Scientist: The target is a MaoC-like domain-containing protein, with this sequence: MSGSGIELHDSLKERFGFDRGIVRSYRTTFGEVDPRAPMPDDVVKERLVELGDETTNSVGTGRTWVIDVERRTSKGALVSIERWSMFGYPSNSARAEREPSATSSEPTTEIAIDELLITEEFVRSSATANGVTVAVHHDSSAARAAGARDIFLDTATQIALFRTRAEALLGNDRRVSSVELRMRAPICAGDTISFVTDGSAAVTDPDGARLELRLRAVVGGVTVSTAVVAFGP

The starting minibinder is: SNEEKARALIDEASRAAGVTIDADIKEFVLVALIKGREKGSLEFDVNTEDYLIDVEYSDGRLTITVTNKKTGKTSRKSVELD

Backbone model:
Amino acid sequence: MSGSGIELHDSLKERFGFDRGIVRSYRTTFGEVDPRAPMPDDVVKERLVELGDETTNSVGTGRTWVIDVERRTSKGALVSIERWSMFGYPSNSARAEREPSATSSEPTTEIAIDELLITEEFVRSSATANGVTVAVHHDSSAARAAGARDIFLDTATQIALFRTRAEALLGNDRRVSSVELRMRAPICAGDTISFVTDGSAAVTDPDGARLELRLRAVVGGVTVSTAVVAFGP
Amino acid sequence: SNEEKARALIDEASRAAGVTIDADIKEFVLVALIKGREKGSLEFDVNTEDYLIDVEYSDGRLTITVTNKKTGKTSRKSVELD
């Protein structure tokens, strides 16, 4: 079953006979329109950017694919391009051995940003505001059947949480151009997120116009999501 | 059949643009088209390093546009489906 609401993803799963799919990473590149909830008259176009060969990883044997979802206003202004990097596979496929987790003893300097308690109401209302109807974000039984402890944050909500914090750290003179999210575990109702950064920023453009800031969402001492927030062109 | 017509159209458009479309991508386009026809209209594209395939279906007409990214050559072909 598709959890993404992306028609090409569903078609790829059907083409290969896959009953499972996971999001490997997700990137939103923002257009000139200020970030906002989807509107009914937005024009959405899906684009298959990459279809990988068969590969085996820790969850199964299947294929990766990359789909861009372009959203424009009814007048043609770009709202965003969402890049979904996904892995589809059959539930009974062969798995690779999981790499041992890196030890948590790595010495790092962390800069605490803030904490946020994630309530059931927040999970449901934020998903609704983003037009996300997928059951795992609304129905505890569906989320548990999918292997999560409870309902959990949708992807767009995580993007917004990281974007807001990155903007607060770097001030209002810089425009966020993209957020790239990697989700390692669901952030469920009842979790308290500790947002942290290592304080580093990387210039990714020879002109010095583009900076990247790395943030992490930590629950119970475990990094559950990471984000790279880019500022500039 | 509509599948045979669509497959022939994809092959014709790719040949005219000088593009070899990966077999897995061609079969995916066919599956996506079949699902999209159930809804009455469909538009999507496939944008790889070597080529762009734009797929449009409305009012019973399938249009495939293939662009060869190496040469810039574009081929646009249409067929009516049942």
């Amino acid at each position: 079953m598709s959890g993404s609401g992306i028609e090409l993803h569903d078609s790829l799963k059907e083409r290969f006979g896959f009953d499972r799919g996971i999001v490997r990473s997700y990137r939103t590149t923002f257009g000139e329109v200020d970030p906002r909830a989807p509107m009914p008259d937005d024009v959405v176009k899906e684009r298959l950017v990459e279809l990988g060969d068969e590969t085996t990883n820790s969850v199964g044997t299947g294929r990766t694919w990359v789909i861009d979802v372009e959203r424009r206003t009814s007048k043609g202004a770009l709202v965003s391009i969402e890049r979904w990097s996904m892995f589809g596979y059959p539930s009974n496929s062969a798995r690779a051995e999981r790499e041992p987790s890196a030890t948590s003893s790595e010495p790092t300097t962390e800069i605490a940003i803030d904490e946020l308690l994630i309530t059931e109401e927040f999970v449901r209302s934020s998903a609704t505001a983003n037009g996300v109807t997928v059951a795992v974000h609304h129905d505890s039984s569906a989320a548990r059947a999918a292997g999560a402890r409870d309902i959990f944050l949708d992807t767009a909500t995580q993007i917004a949480l990281f974007r807001t914090r990155a903007e607060a750290l770097l001030g209002n003179d810089r425009r966020v151009s993209s957020v790239e999210l990697r989700m390692r575990a669901p952030i469920c109702a009842g979790d308290t997120i500790s947002f942290v950064t290592d304080g580093s920023a990387a210039v990714t453009d020879p002109d010095g116009a583009r900076l990247e800031l790395r943030l992490r969402a930590v629950v119970g001492g475990v990094t559950v999501s990471t984000a790279v927030v880019a500022f500039g062109p | 059949s509509n599948e045979e017509k669509a497959r022939a159209l994809i092959d014709e458009a790719s040949r005219a643009a000088g593009v070899t479309i990966d077999a897995d991508i061609k079969e995916f386009v066919l599956v996506a088209l079949i699902k999209g026809r159930e809804k009455g209209s469909l538009e999507f594209d496939v944008n790889t390093e070597d080529y762009l395939i734009d797929v449009e279906y409305s009012d019973g007409r399938l249009t495939i546009t293939v662009t060869n990214k190496k040469t810039g050559k574009t081929s646009r072909k249409s067929v009516e489906l049942d």

Colleague: All the structures and effects on binding here come from computation, not from measurement.

Scientist: The first mutant changes binder lysine 39 to arginine. The lysine, on helix 2, forms a salt bridge with target Glu7. Does this leave predicted affinity intact?

Colleague: No, predicted affinity drops, and the mutant has no reliable placement on the target. Arginine keeps the charge, so the contacts don't explain the loss.

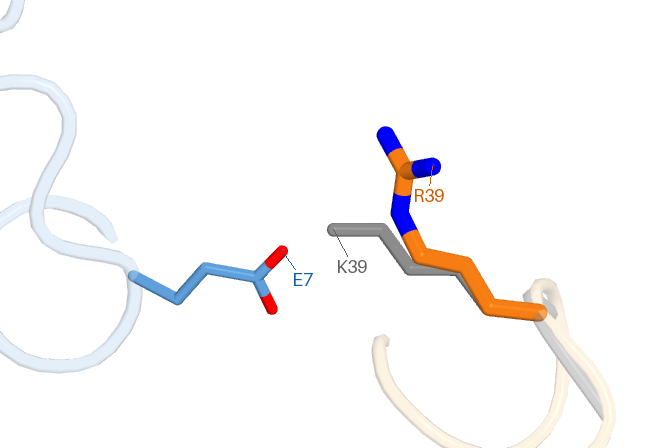
Lysine 39 to arginine, overlaid on the template's pose near target Glu7, with the old side chain gray, the new one orange and target residues blue. In every panel, a dashed line is a polar contact in that particular model; the text follows the consensus of the predictions, so the two can differ.

Scientist: Binder Asp24, on helix 2, pairs with target Arg15 and Arg63 and rests against Phe16. What happens to affinity with aspartate 24 to tryptophan?

Colleague: Computed affinity falls, and the binding geometry becomes uncertain. A bulky neutral ring probably cannot replace an acid between those arginines.

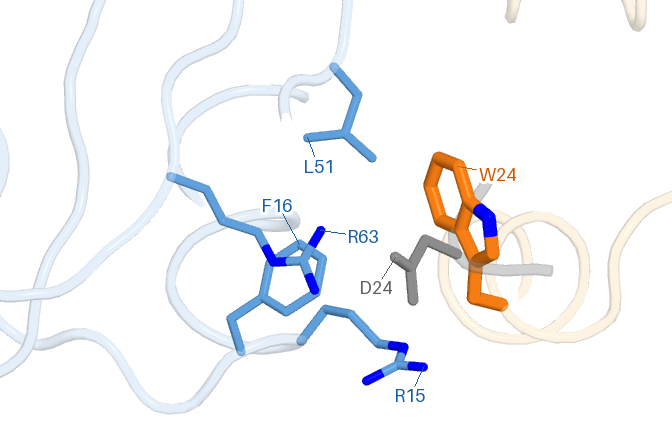
Aspartate 24 to tryptophan, with target Arg15, Phe16, Leu51 and Arg63.

Scientist: Binder Asp45, on strand 1, packs and forms salt bridges with target Lys45 and Arg47, while its backbone hydrogen-bonds to Glu46 and Leu48. Does aspartate 45 to tyrosine, together with aspartate 24 to tryptophan, make a better binder?

Colleague: No, a worse one in the prediction, with no dependable bound structure. Both mutations remove acids facing positive target residues, a plausible cause, though the tyrosine's own effect isn't isolated.

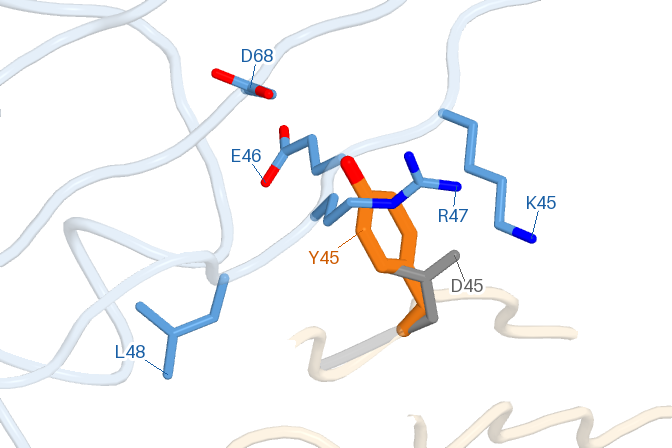
Aspartate 45 to tyrosine, overlaid on the template's pose, with target Lys45, Glu46, Arg47, Leu48 and Asp68.

Scientist: On the same strand, binder Glu43 lies against target Lys45 in a salt bridge. Is binding better after glutamate 43 to glycine, or not?

Colleague: It's predicted to be worse, and the new contacts can't be assigned. Glycine removes the charge and may also loosen the strand.

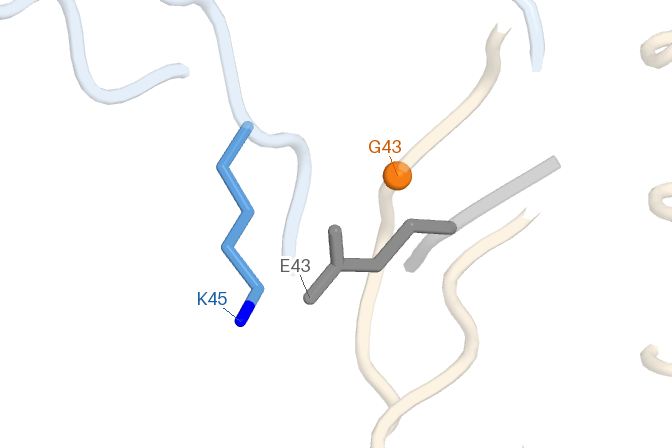
Glutamate 43 to glycine, with target Lys45.

Scientist: Binder Glu27 leans on target Arg15, one helical turn from Asp24 and its salt bridges. What's the verdict on aspartate 24 to proline plus glutamate 27 to lysine?

Colleague: Unfavourable, with weaker predicted binding and no clear docking position. Proline removes an acid and could disturb the helix, while lysine could repel target Arg15. Either may be responsible.

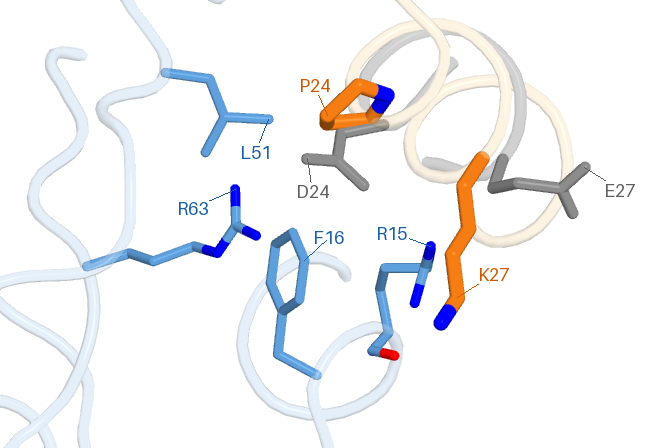
Aspartate 24 to proline and glutamate 27 to lysine, overlaid on the template's pose, with target Arg15, Phe16, Leu51 and Arg63.

Scientist: In helix 2, binder Ile25 grazes target Leu51, and binder Ala32 just brushes target Leu8 and Ser11. Do isoleucine 25 to valine and alanine 32 to glycine leave affinity intact?

Colleague: No, modelled affinity drops, and the complex is poorly defined. Such light contacts hardly explain it, but glycine might destabilize the helix, or the smaller side chains might loosen the binder's own packing.

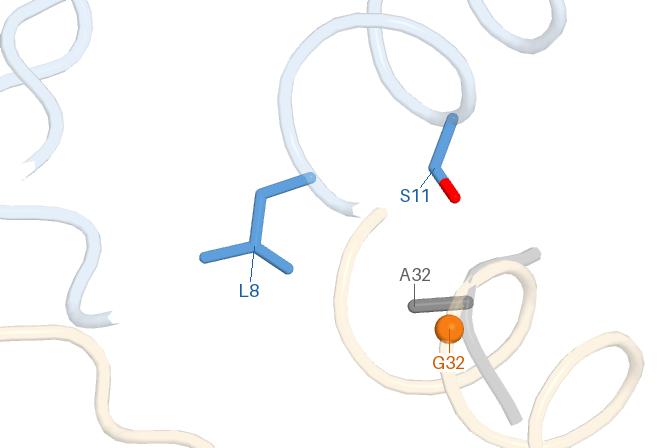
Alanine 32 to glycine, with target Leu8 and Ser11.

Scientist: Binder Val46, on strand 1, sits against target Leu48. What happens to affinity when valine 46 to arginine is introduced?

Colleague: Predicted affinity falls, and no convincing complex emerges. Valine suits both a strand and a leucine neighbour, so a long, charged side chain is probably a poor match here.

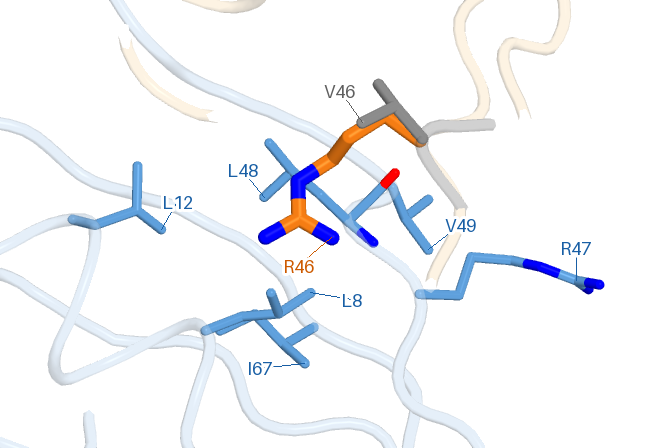
Valine 46 to arginine, overlaid on the template's pose, with target Leu8, Leu12, Arg47, Leu48, Val49 and Ile67.

Scientist: Back to binder Asp45, which bridges target Lys45 and Arg47. Does aspartate 45 to leucine alone make a better binder?

Colleague: No, it's expected to be a worse one, and its placement is unresolved. Leucine could still make backbone hydrogen bonds, which suggests that the acidic side chain itself matters.

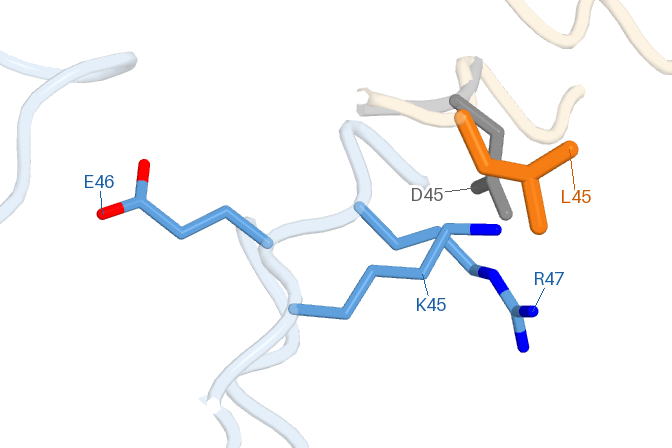
Aspartate 45 to leucine, overlaid on the template's pose, with target Lys45, Glu46 and Arg47.

Scientist: Binder Phe28, on helix 2, nestles against target Leu8, Ser11, Leu12 and Leu48. Is binding better after phenylalanine 28 to methionine, or not?

Colleague: Better, yes, by a large predicted margin. Met28 still touches target Leu8, Ser11 and Leu12 but not Leu48, and binder Lys35 loses its contact with target Ser11. Added contact is therefore not the explanation. Perhaps flexible methionine fits this hydrophobic patch with less strain than a rigid ring. This mutant becomes the template.

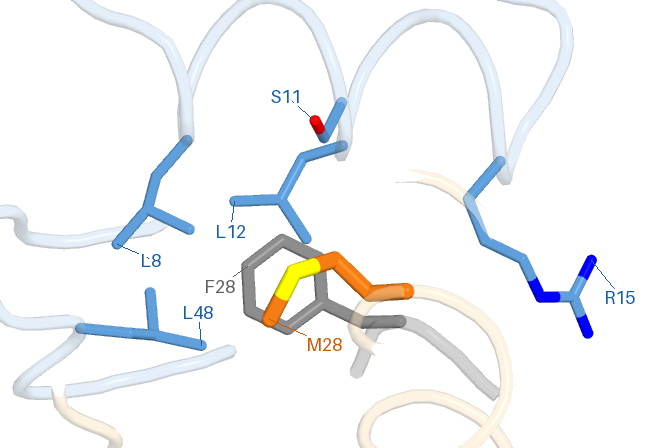
Phenylalanine 28 to methionine, with target Leu8, Ser11, Leu12, Arg15 and Leu48.

Scientist: Binder Lys35, on helix 2, pairs with target Glu14, while binder Ser58, on strand 2, has no consistent target contact. What's the verdict on lysine 35 to arginine with serine 58 to lysine?

Colleague: Favourable: predicted binding improves. Arg35 forms salt bridges with target Glu7, Asp10 and Glu14 and lies along Glu7, Asp10 and Ser11. Its broad guanidinium group seems suited to this acidic helix face. Binder Lys58 makes no lasting contact, so arginine is the likelier cause, although neither mutation is tested alone. Both join the template.

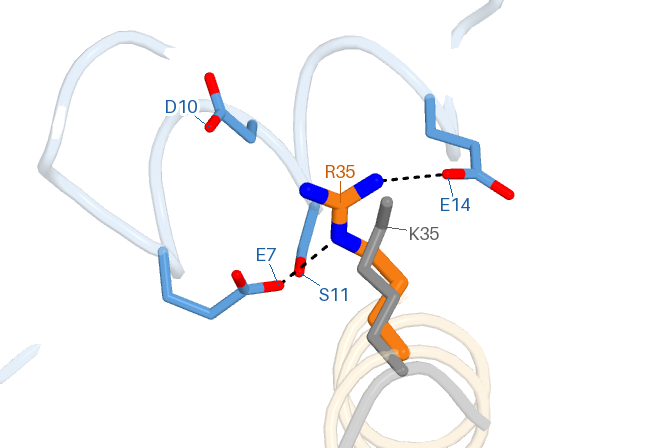
Lysine 35 to arginine, with target Glu7, Asp10, Ser11 and Glu14.

Scientist: Binder Asn47, on strand 1, touches target Arg47 and shares a backbone hydrogen bond with Leu48. Does asparagine 47 to glutamate leave affinity intact?

Colleague: Computed affinity actually increases. Glu47 keeps those contacts and adds a salt bridge to target Arg47, which probably accounts for the gain. The template takes this mutation too.

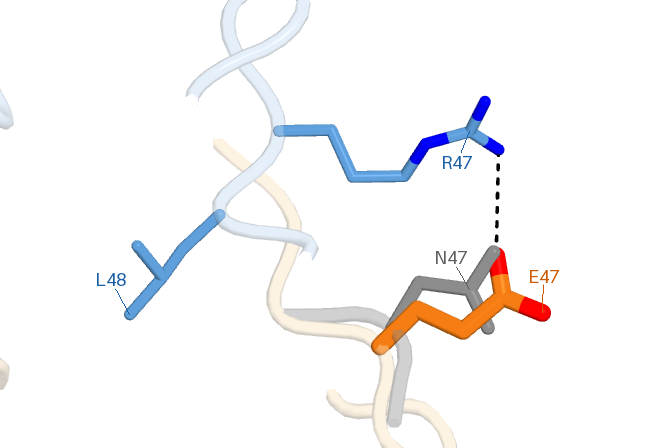
Asparagine 47 to glutamate, with target Arg47 and Leu48.

Scientist: Binder Glu27 still rests on target Arg15, and binder Val46 on target Leu48. What happens to affinity with glutamate 27 to glutamine and valine 46 to alanine?

Colleague: Modelled affinity falls. Both new residues keep their partners, but binder Met28 loses contact with target Ser11, and binder Glu47 no longer packs against target Arg47. Weaker attraction to target Arg15 or thinner hydrophobic packing could shift the fit, and the two can't be separated here.

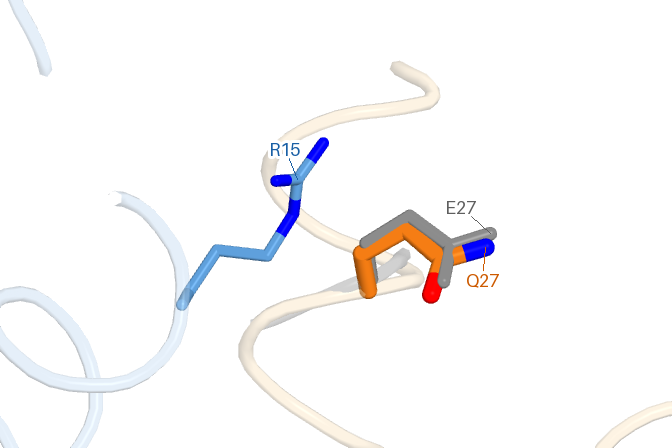
Glutamate 27 to glutamine, with target Arg15.

Scientist: Binder Met28 covers target Leu8, Ser11 and Leu12, and binder Asp54, on strand 2, forms a salt bridge with target Lys45. Do methionine 28 to glutamine and aspartate 54 to histidine make a better binder?

Colleague: No, a far worse one by prediction, with no trustworthy bound arrangement. Glutamine brings a polar amide to a leucine patch, and histidine gives up a negative charge. Either or both could be costly.

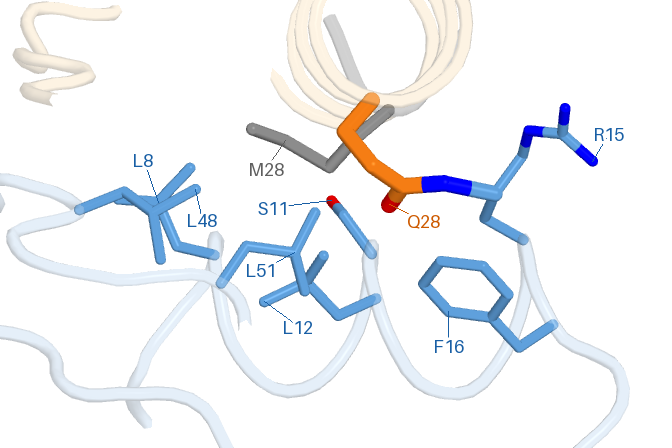
Methionine 28 to glutamine, with target Leu8, Ser11, Leu12, Arg15, Phe16, Leu48 and Leu51.

Scientist: Binder Arg35 engages target Glu7, Asp10, Ser11 and Glu14. Is binding better after arginine 35 to tyrosine, or not?

Colleague: Not better. Predicted binding is much worse, and the binder can't be placed with confidence. Tyrosine is large and can hydrogen-bond, but it cannot replace the salt bridges, so positive charge appears to be what this site needs.

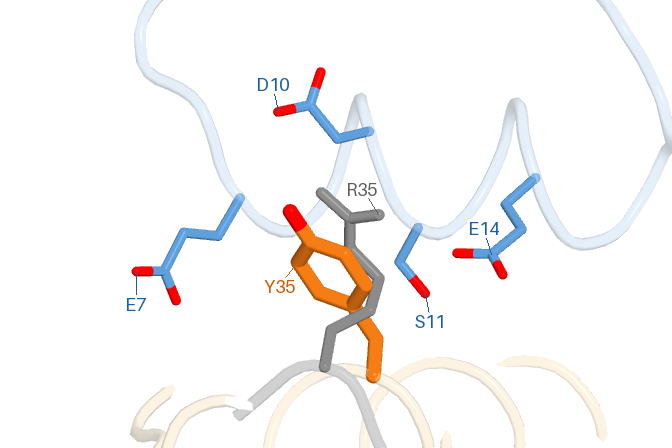
Arginine 35 to tyrosine, with target Glu7, Asp10, Ser11 and Glu14.

Scientist: With binder Arg35 on that acidic patch and binder Glu47 paired with target Arg47, what's the verdict on arginine 35 to leucine plus glutamate 47 to serine?

Colleague: Strongly unfavourable, with much weaker computed binding and no settled orientation. Losing salt bridges on both the helix and the strand is the likely reason, though each mutation's share is unknown.

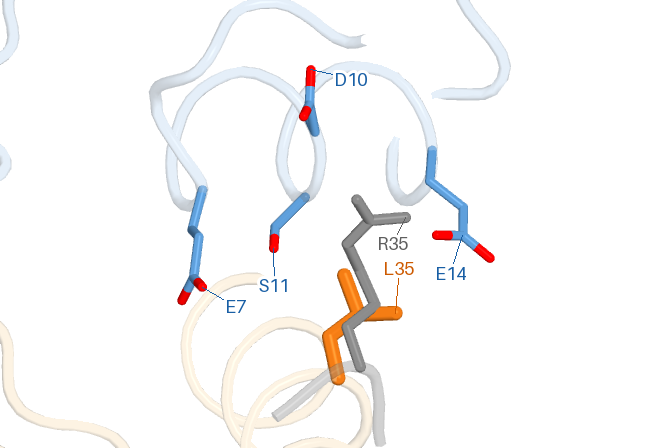
Arginine 35 to leucine, with target Glu7, Asp10, Ser11 and Glu14.

Scientist: Binder Leu52, on strand 2, has no persistent contact with the target. Does leucine 52 to phenylalanine leave affinity intact?

Colleague: Yes, predicted affinity is about the same. Phe52 reaches target Arg47, and binder Asp45 gains packing against target Lys45. Those target residues already have acidic partners, so extra packing may add little. The template keeps leucine.

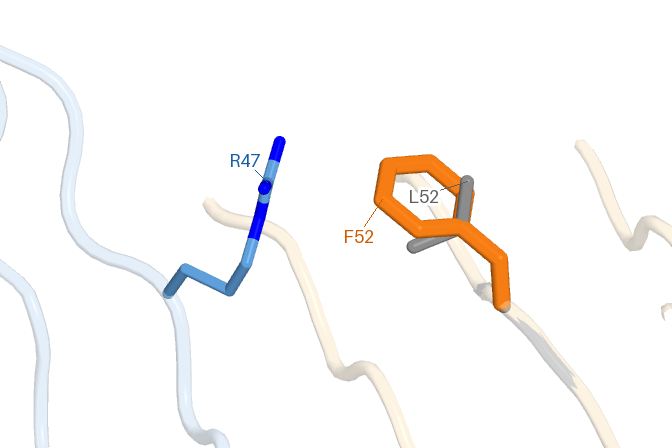
Leucine 52 to phenylalanine, with target Arg47.

Scientist: Which design comes out best overall?

Colleague: The one combining phenylalanine 28 to methionine, lysine 35 to arginine, serine 58 to lysine and asparagine 47 to glutamate. It is predicted to bind far better than the starting design, with a confidently modelled interface. Its sequence is: SNEEKARALIDEASRAAGVTIDADIKEMVLVALIRGREKGSLEFDVETEDYLIDVEYKDGRLTITVTNKKTGKTSRKSVELD

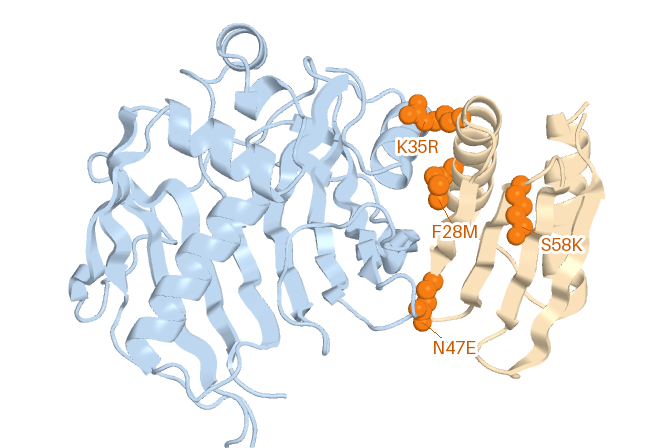
The whole final complex, with the target pale blue, the binder pale orange and the side chains that differ from the start as orange spheres.

Scientist: So what does this target want from a binder?

Colleague: The predictions favor hydrophobic contacts flanked by matched charges. On binder helix 2, that means methionine rather than phenylalanine at 28, against target Leu8 and Leu12, and arginine at 35, facing target Glu7, Asp10 and Glu14. Binder Lys39 also pairs with target Glu7, and binder Asp24 with target Arg15 and Arg63, while binder Glu27 and Val31 rest against that same Arg15.

Binder strand 1 pairs its backbone with target Glu46 and Leu48. Here the predictions favor acids at binder positions 43, 45 and 47, plus probably 54 on strand 2, to meet target Lys45 and Arg47. Hydrophobic Phe44 and Val46 on the binder cover target Leu8 and Leu48.

They argue against removing those charges, putting arginine at 46 or, on the evidence of a double mutant only, making 28 polar. Even conservative swaps depend on the site: lysine to arginine is part of a predicted gain at 35 but a loss at 39.